Scientist: The target is a HAD superfamily hydrolase (TIGR01509 family) from Bacteroidota.

Target sequence: MNKAFEAVLFDLNGTIIDDMAFHAKAWHELLVQDLKVDITIERVWKEMYGKNSELFARVLGEGALSEEELNHWSIEKEKRYQAVYRDIIAPIRGFDSFISMLKDQQYKIALGTAAIPFNVEFSLNALNIQSFFDAIVHADDVVLSKPHPEVFLKCASSMGVLPEKCVVFEDSPKGVEAAKNAGMKAVVLTTMHQEEEFNYLDNILLVIKDYSDPRLKTIF

Starting binder sequence: MFSRAGNRLYRALQMFVLFPNQATYDELDKQLKALQASEETNEDVRFLEKFVEAVAREWEERQ

Predicted structure:
């Protein structure tokens, strides 16, 4: 039987690893303690999308930090996040079995993420999953952030797969919107967002809590 | 990969990290004790357990 899909594209944060609470803590501590911003953890949570520089711009205003300051504080934030998360990093339930099954079924597998290489290397090495990926597209590889489709289109083109043969795994409305804009179907993980937040999107195959959901077998 | 008890502890840790207060701490402590009673042997869960023990000590010292 011919498969409906040929490639699976994963986001990283909230999709492979459920780490957004630790990112939020690192951001909030840095913004409040170092940059003296009066901001709640709730506001930080809402602003946690796109590139680090884009978060700084939304919170502090365009041009508030020089390029040197943006780089310094971006790396400092990621160091604090990694220092905490390193000891407890683990994939979302069922991911190891699922990605192994995809490899055995000869699906092409890519990572499409807003994370910088520093965090991508940290995560893939800690989980020992780098060898599964046929393509990796990170923050430095794209000009435009989700919901722009650039990240997922680059994954597909790198693997020589038509967009309509790709399925994106994502946890955010902006990420699923990026998949739609790329002409791709999506599976949603409810790590950060409730199912109702995705109702405006029409490219969703499944909404799952984790990779142990037996409905995944009906697609792959 | 975490067991079911490990996942409950991990979720309790996430809530405490986001909202550090007595209520989220009490739930974290409850899940830590439940995990310890379950005699888990999974290596990933063992690292999580040790991490949470350190977090709990730090919280209690600040009180």
């Amino acid at each position: 039987m011919n498969k409906a899909f040929e490639a699976v594209l994963f986001d990283l944060n909230g999709t492979i690893i459920d780490d957004m609470a630790f990112h939020a803590k690192a951001w909030h501590e840095l913004l409040v303690q170092d940059l003296k911003v009066d901001i709640t953890i709730e506001r930080v949570w809402k602003e946690m999308y796109g590139k680090n520089s884009e978060l700084f711009a939304r919170v502090l205003g365009e041009g508030a930090l020089s390029e040197e300051e943006l780089n310094h504080w971006s790396i400092e934030k990621e160091k604090r996040y990694q220092a905490v998360y390193r000891d407890i990093i683990a994939p979302i339930r069922g991911f190891d079995s699922f990605i192994s099954m995809l490899k055995d079924q000869q699906y092409k597998i890519a990572l499409g993420t807003a994370a910088i290489p520093f965090n991508v290397e940290f995560s893939l090495n800690a989980l020992n999953i780098q060898s599964f990926f046929d393509a990796i597209v990170h923050a430095d590889d794209v000009v435009l952030s989700k919901p722009h489709p650039e990240v997922f289109l680059k994954c597909a083109s790198s693997m020589g797969v038509l967009p309509e043969k790709c399925v994106v795994f994502e946890d955010s409305p902006k990420g699923v919107e990026a998949a739609k804009n790329a002409g791709m179907k999506a599976v949603v993980l409810t790590t950060m967002h409730q199912e109702e937040e995705f109702n405006y999107l029409d490219n969703i195959l499944l909404v799952i809590k984790d990779y142990s959901d037996p409905r995944l077998k009906t697609i792959f | 990969m975490f067991s079911r008890a490990g996942n409950r502890l991990y979720r309790a840790l996430q809530m405490f990290v986001l909202f550090p207060n007595q209520a989220t701490y009490d739930e974290l402590d409850k899940q830590l004790k439940a995990l310890q009673a379950s005699e888990e042997t999974n290596e990933d869960v063992r690292f999580l357990e040790k991490f949470v023990e350190a977090v709990a000590r730090e919280w209690e010292e600040r009180q």

Colleague: Every structure and every effect on binding here is computed, not measured.

Scientist: How does binding shift, if at all, when the binder has tyrosine in place of Phe19 and arginine in place of Ala54?

Colleague: Predicted binding shifts sharply upward. In its loop, Tyr19 keeps phenylalanine's contact with target Ile41, and its hydroxyl adds a hydrogen bond to target Glu42. In helix 3, where alanine has no steady partner, Arg54 forms a salt bridge with target Asp87. Binder Tyr10 loses a hydrogen bond to target Tyr85. Either edit or both could explain the gain, and this candidate becomes the parent for further edits.

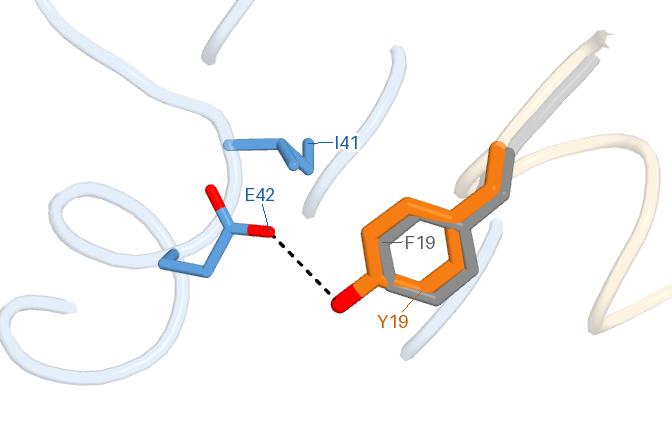
Tyrosine in place of Phe19 beside target Ile41 and Glu42, with the old side chain gray, the new one orange and target residues blue. The close-ups each come from a single predicted structure, whose polar contacts are dashed; the text counts only contacts that most of the models share.

Scientist: Would threonine in place of Phe51 leave the candidate binding any differently from the parent?

Colleague: Yes, more weakly, by prediction. From helix 3, the phenylalanine ring lies against target Val84, Asp87 and Ile88. Threonine reaches only Ile88 and probably covers too little of this mostly nonpolar patch, although binder Gln14 gains contact with target Phe22. Phe51 stays.

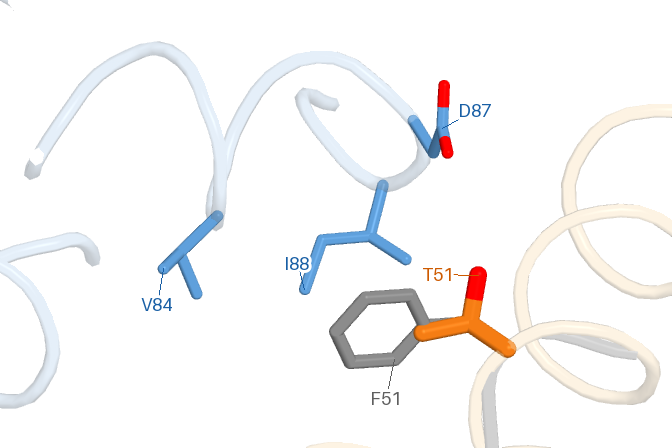
Threonine in place of Phe51, with target Val84, Asp87 and Ile88.

Scientist: Does aspartate in place of Arg4 give better affinity than the parent has?

Colleague: Yes, better predicted affinity. Arg4, in helix 1, has no steady contact in the parent and carries the same charge as nearby target Arg93. Aspartate reverses that charge and forms a salt bridge with Arg93, which likely explains the gain. The edit is kept.

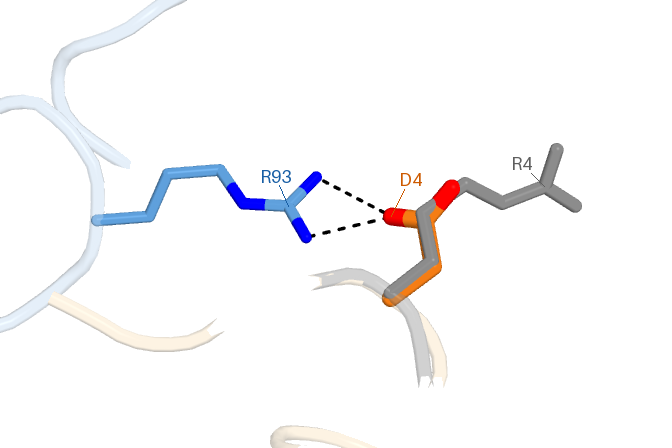
Aspartate in place of Arg4, with target Arg93.

Scientist: Can you tell me how binding shifts, if at all, with alanine in place of Val17?

Colleague: It shifts far downward in the prediction. Val17, in helix 1, rests against target Phe22 and Lys25, and with alanine the binder cannot be placed reliably. Valine's two extra methyl groups probably supply important packing, so it stays.

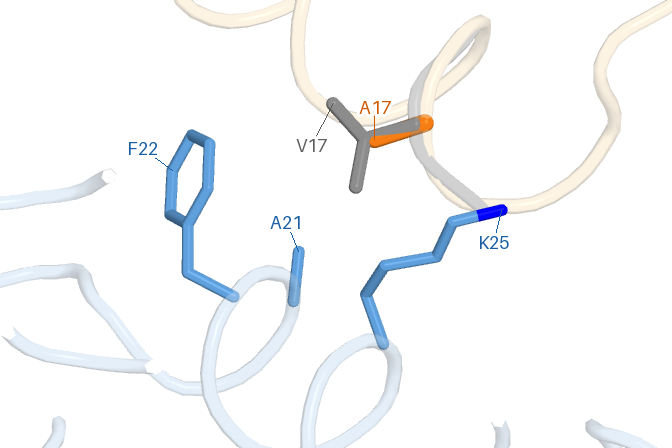
Alanine in place of Val17, laid onto the parent's pose, with target Ala21, Phe22 and Lys25.

Scientist: Would phenylalanine in place of Leu18, together with isoleucine in place of Tyr19, make the candidate bind any differently?

Colleague: Yes, it is expected to bind far more weakly. Leu18, at the end of helix 1, nestles among target Ala21, Ile41 and Trp45, while binder Tyr19 also touches Ile41. The candidate has no dependable bound arrangement. Both replacements are hydrophobic, so shape may be the trouble, but their effects cannot be separated. Neither is kept.

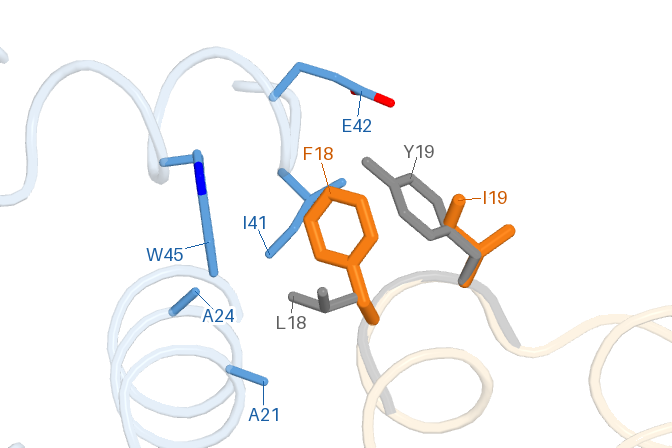
Phenylalanine in place of Leu18 and isoleucine in place of Tyr19, laid onto the parent's pose, with target Ala21, Ile41, Glu42 and Trp45.

Scientist: Does valine in place of Met1 improve on the parent's affinity?

Colleague: No, computed affinity is about equal. Methionine, in the binder's opening loop, leans on target Arg93, whereas the shorter valine only grazes target Ala90, Pro91, Arg93 and Asp96. That packing seems to be worth little overall, and the parent is unchanged.

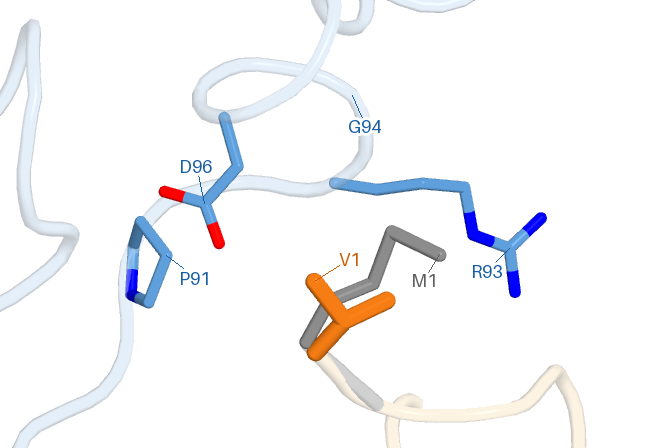
Valine in place of Met1, with target Pro91, Arg93, Gly94 and Asp96.

Scientist: How does binding shift, if at all, with tyrosine in place of Ser3 and glutamine in place of Tyr10?

Colleague: Predicted binding drops steeply. Ser3, in the opening loop, only brushes target Arg93. Tyr10, in helix 1, hydrogen-bonds to the backbone of target Asp18 and presses against that residue and target Phe22. With both edits, the binder's placement is uncertain. Losing the Tyr10 ring is a plausible cause, though this pair does not isolate it. Both edits are dropped.

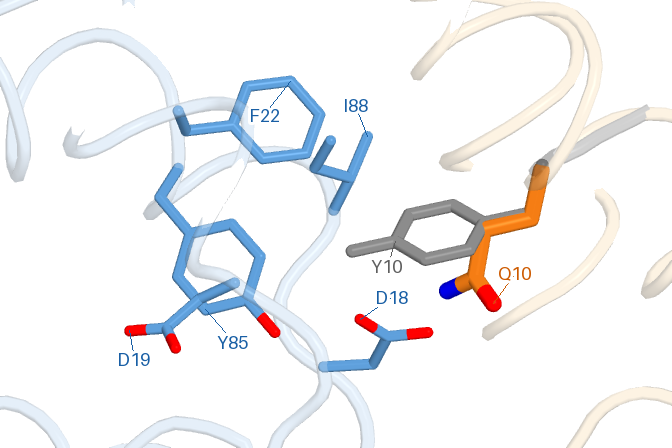
Glutamine in place of Tyr10, laid onto the parent's pose, with target Asp18, Phe22 and Tyr85.

Scientist: Would asparagine in place of Val17 leave the candidate binding any differently from the parent?

Colleague: Yes, far more weakly, as modelled. No trustworthy complex emerges. Asparagine is close to valine in size, but its polar amide is probably a poor partner for the ring of target Phe22 and the hydrocarbon stem of target Lys25. Valine remains.

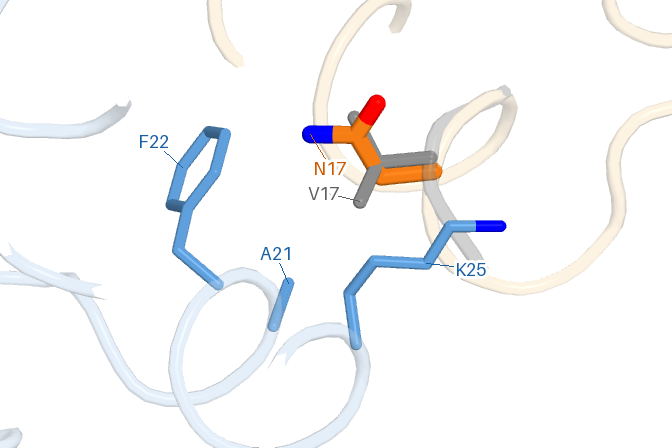
Asparagine in place of Val17, laid onto the parent's pose, with target Ala21, Phe22 and Lys25.

Scientist: Does isoleucine in place of Phe51 give better affinity than the parent has?

Colleague: No, much poorer predicted affinity. The candidate has no reliable fit, so Phe51 stays. A branched chain apparently cannot replace the flat ring across target Val84, Asp87 and Ile88, even when it is hydrophobic. The contacts don't explain why isoleucine fares worse than threonine.

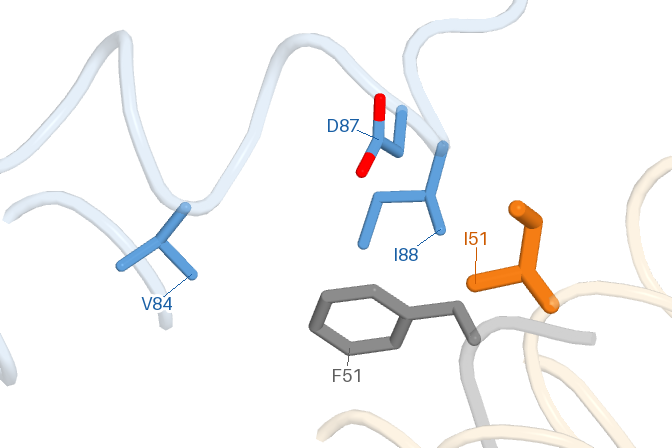
Isoleucine in place of Phe51, with target Val84, Asp87 and Ile88.

Scientist: Which way does binding shift, if at all, with aspartate in place of Ser3?

Colleague: It is predicted to shift upward. Both residues only skim target Arg93, but another negative charge near that arginine may attract it without close contact. Elsewhere, binder Met1 gains contact with target Gly94, and binder Phe47 with target Ile88, so the cause is uncertain. Asp3 joins the parent.

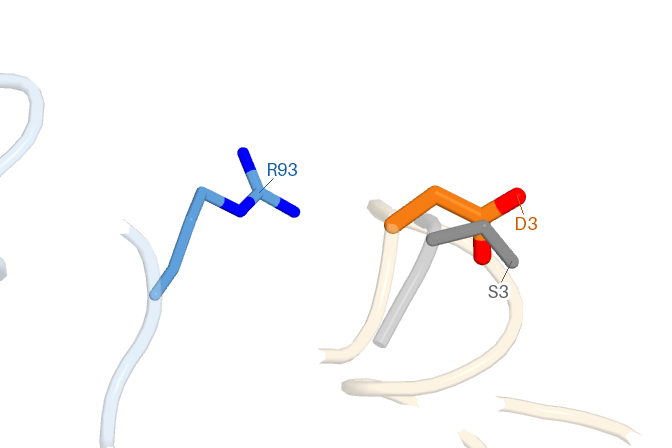
Aspartate in place of Ser3, with target Arg93.

Scientist: Would tyrosine in place of Leu18 make the candidate bind any differently?

Colleague: Yes, far more weakly in the prediction. The binder finds no convincing position on the target. The space leucine fills among target Ala21, Ile41 and Trp45 may be too tight for a rigid ring with a polar tip. The parent stands.

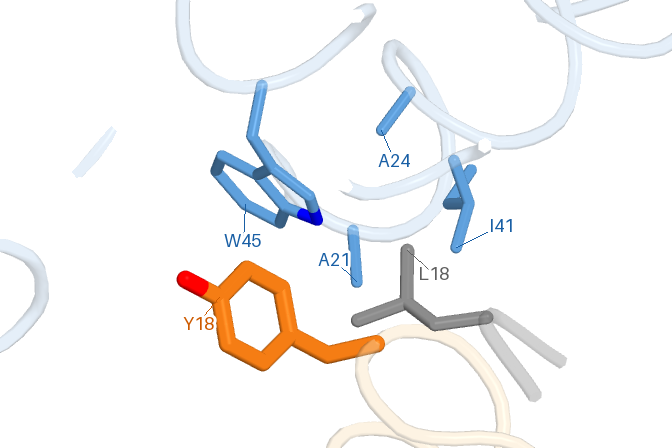
Tyrosine in place of Leu18, with target Ala21, Ala24, Ile41 and Trp45.

Scientist: Does lysine in place of Leu18 give better affinity?

Colleague: No, far poorer computed affinity. How this candidate would sit is unclear. Lysine is flexible, but taking leucine's place would probably pull its charge away from water and into nonpolar surroundings. The edit is set aside.

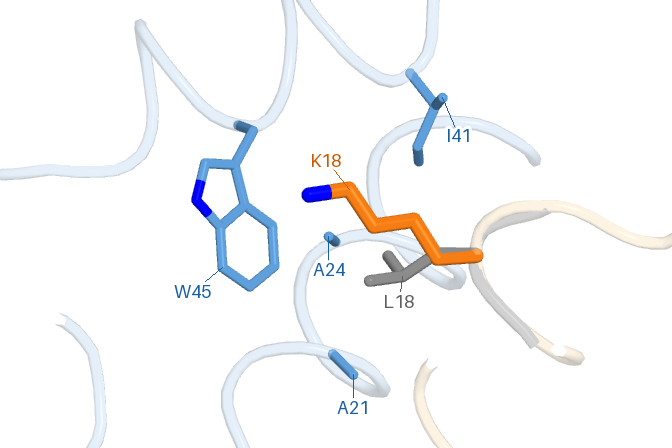
Lysine in place of Leu18, laid onto the parent's pose, with target Ala21, Ile41 and Trp45.

Scientist: And how does binding shift, if at all, with asparagine in place of Leu18?

Colleague: Modelled binding falls a long way, with no well-defined complex. Asparagine branches much as leucine does, but is smaller and polar. The hollow beside target Trp45 seems to need both nonpolar character and a suitable size, so Leu18 stays.

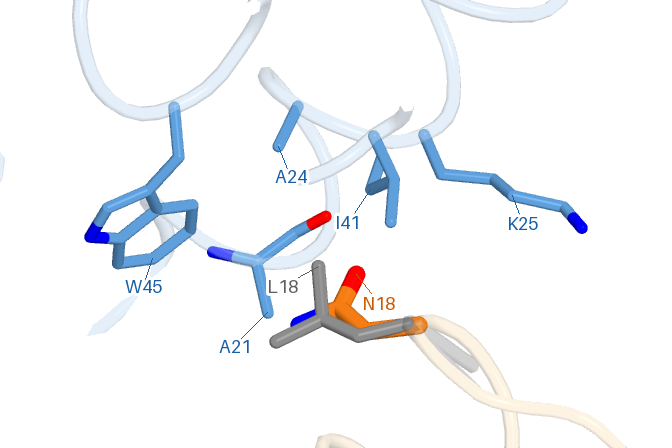
Asparagine in place of Leu18, laid onto the parent's pose, with target Ala21, Ile41 and Trp45.

Scientist: Would lysine in place of Tyr10 leave the candidate binding any differently from the parent?

Colleague: Yes, it is expected to bind much more weakly, and it cannot be positioned with confidence. Lysine could in principle pair with target Asp18, but likely cannot reproduce tyrosine's combination of a hydrogen bond to that backbone and a ring against target Phe22. Tyr10 is retained.

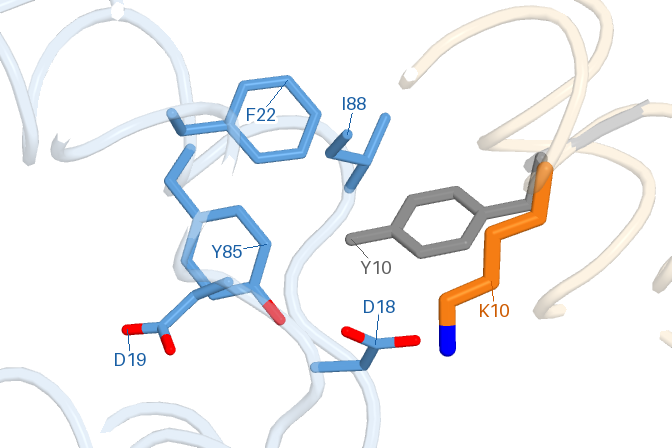
Lysine in place of Tyr10, with target Asp18, Asp19 and Phe22.

Scientist: Does asparagine in place of Gln14 improve on the parent's affinity?

Colleague: No, predicted affinity is far poorer. From helix 1, glutamine hydrogen-bonds to both the backbone and side chain of target Asp18 and touches target Ala21 and Phe22. Asparagine keeps only the Ala21 contact, probably because it holds the same amide on a chain one carbon shorter. Binder Met1 also loses target Gly94, and binder Phe47 loses target Ile88. Gln14 stays.

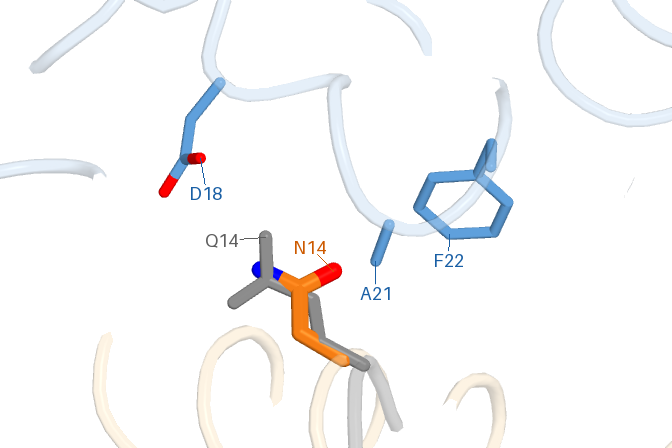
Asparagine in place of Gln14, with target Asp18, Ala21 and Phe22.

Scientist: Can you tell me how binding shifts, if at all, with glycine in place of Met1?

Colleague: It shifts upward, by prediction. Methionine lies against target Arg93, Gly94 and Asp96, while glycine makes only glancing contact with target Ala90, Pro91 and Arg93. Binder Arg11 gains a salt bridge with target Asp18 and binder Asp44 meets target Ala90, though binder Phe47 leaves target Ile88. Since valine makes no real difference here, glycine's flexibility may be what lets the binder settle differently. Gly1 is carried forward.

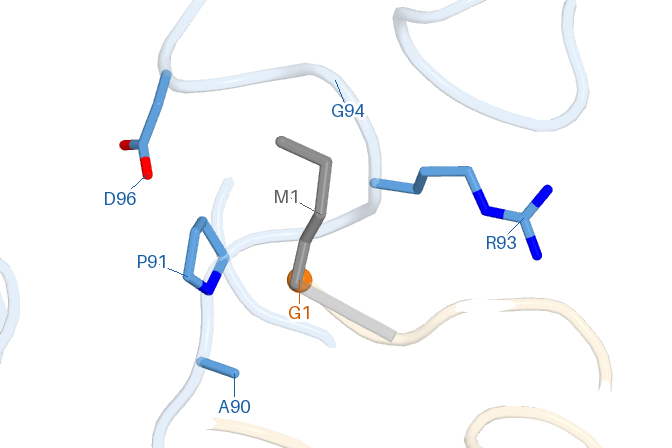
Glycine in place of Met1, with target Ala90, Pro91, Arg93, Gly94 and Asp96.

Scientist: Would glutamate in place of Val17 make the candidate bind any differently?

Colleague: Yes, far more weakly, as computed. Glutamate still touches target Lys25 and forms a salt bridge with it, but loses valine's backbone hydrogen bond to that lysine and its packing against target Phe22. Binder Gln14 picks up contact with Phe22 but loses its hydrogen bond to target Asp18. The charge pair apparently cannot repay those losses, so valine stays.

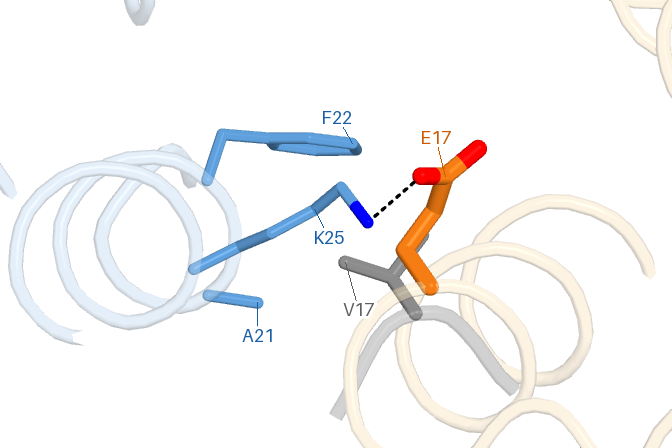
Glutamate in place of Val17, with target Ala21, Phe22 and Lys25.

Scientist: Does tyrosine in place of Phe2 give better affinity than the parent has?

Colleague: No, about equal predicted affinity. In the opening loop, either residue rests on target Ala90 and bonds through its backbone to target Arg93. Tyrosine adds a hydrogen bond to the backbone of target Ile88, while binder Arg11 loses its salt bridge with target Asp18. The two changes may cancel, and Phe2 remains.

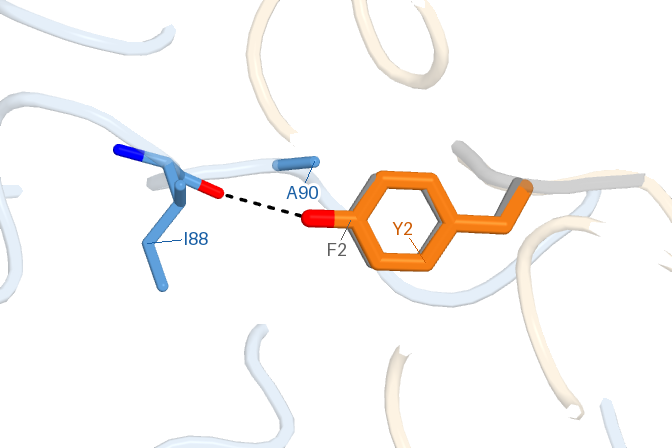
Tyrosine in place of Phe2, with target Ile88 and Ala90.

Scientist: Which candidate comes out best overall?

Colleague: The one with glycine in place of Met1, aspartate in place of both Ser3 and Arg4, tyrosine in place of Phe19 and arginine in place of Ala54. It is predicted to bind far better than the starting binder, with a confidently modelled interface.

Its sequence is: GFDDAGNRLYRALQMFVLYPNQATYDELDKQLKALQASEETNEDVRFLEKFVERVAREWEERQ

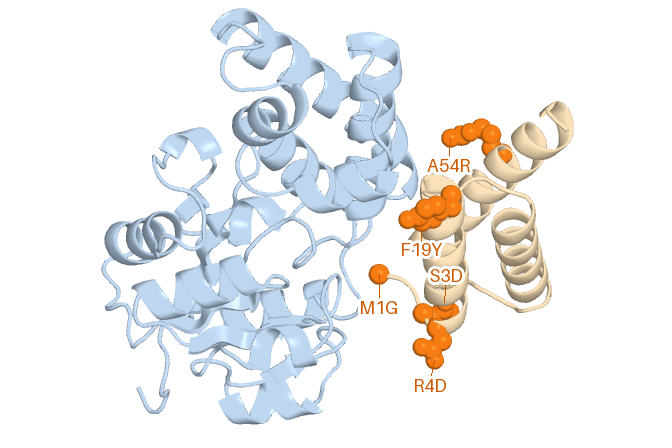
The whole final complex, with the target pale blue, the binder pale orange and the side chains that differ from the start as orange spheres.

Scientist: So what does this target want from a binder?

Colleague: The predictions favor a closely fitted core. On binder helix 1, that means Tyr10 and the full reach of Gln14 for hydrogen bonds to target Asp18, nonpolar Leu13 and Val17 against target Phe22, and Leu18 among target Ala21, Ile41 and Trp45. On helix 3, it means the ring of Phe51 across target Val84 and Ile88.

Around that core, they favor aspartates at binder positions 3 and 4, near target Arg93, and glycine at position 1. Binder Tyr19 and Arg54, facing target Glu42 and Asp87, are supported only as a pair.

They disfavor lysine at binder position 10, a shorter amide at 14, smaller or polar residues at 17, bulky rings or polar residues at 18, and threonine or isoleucine at 51. A new salt bridge is expected to help at the edge of this interface, but not at the cost of core packing.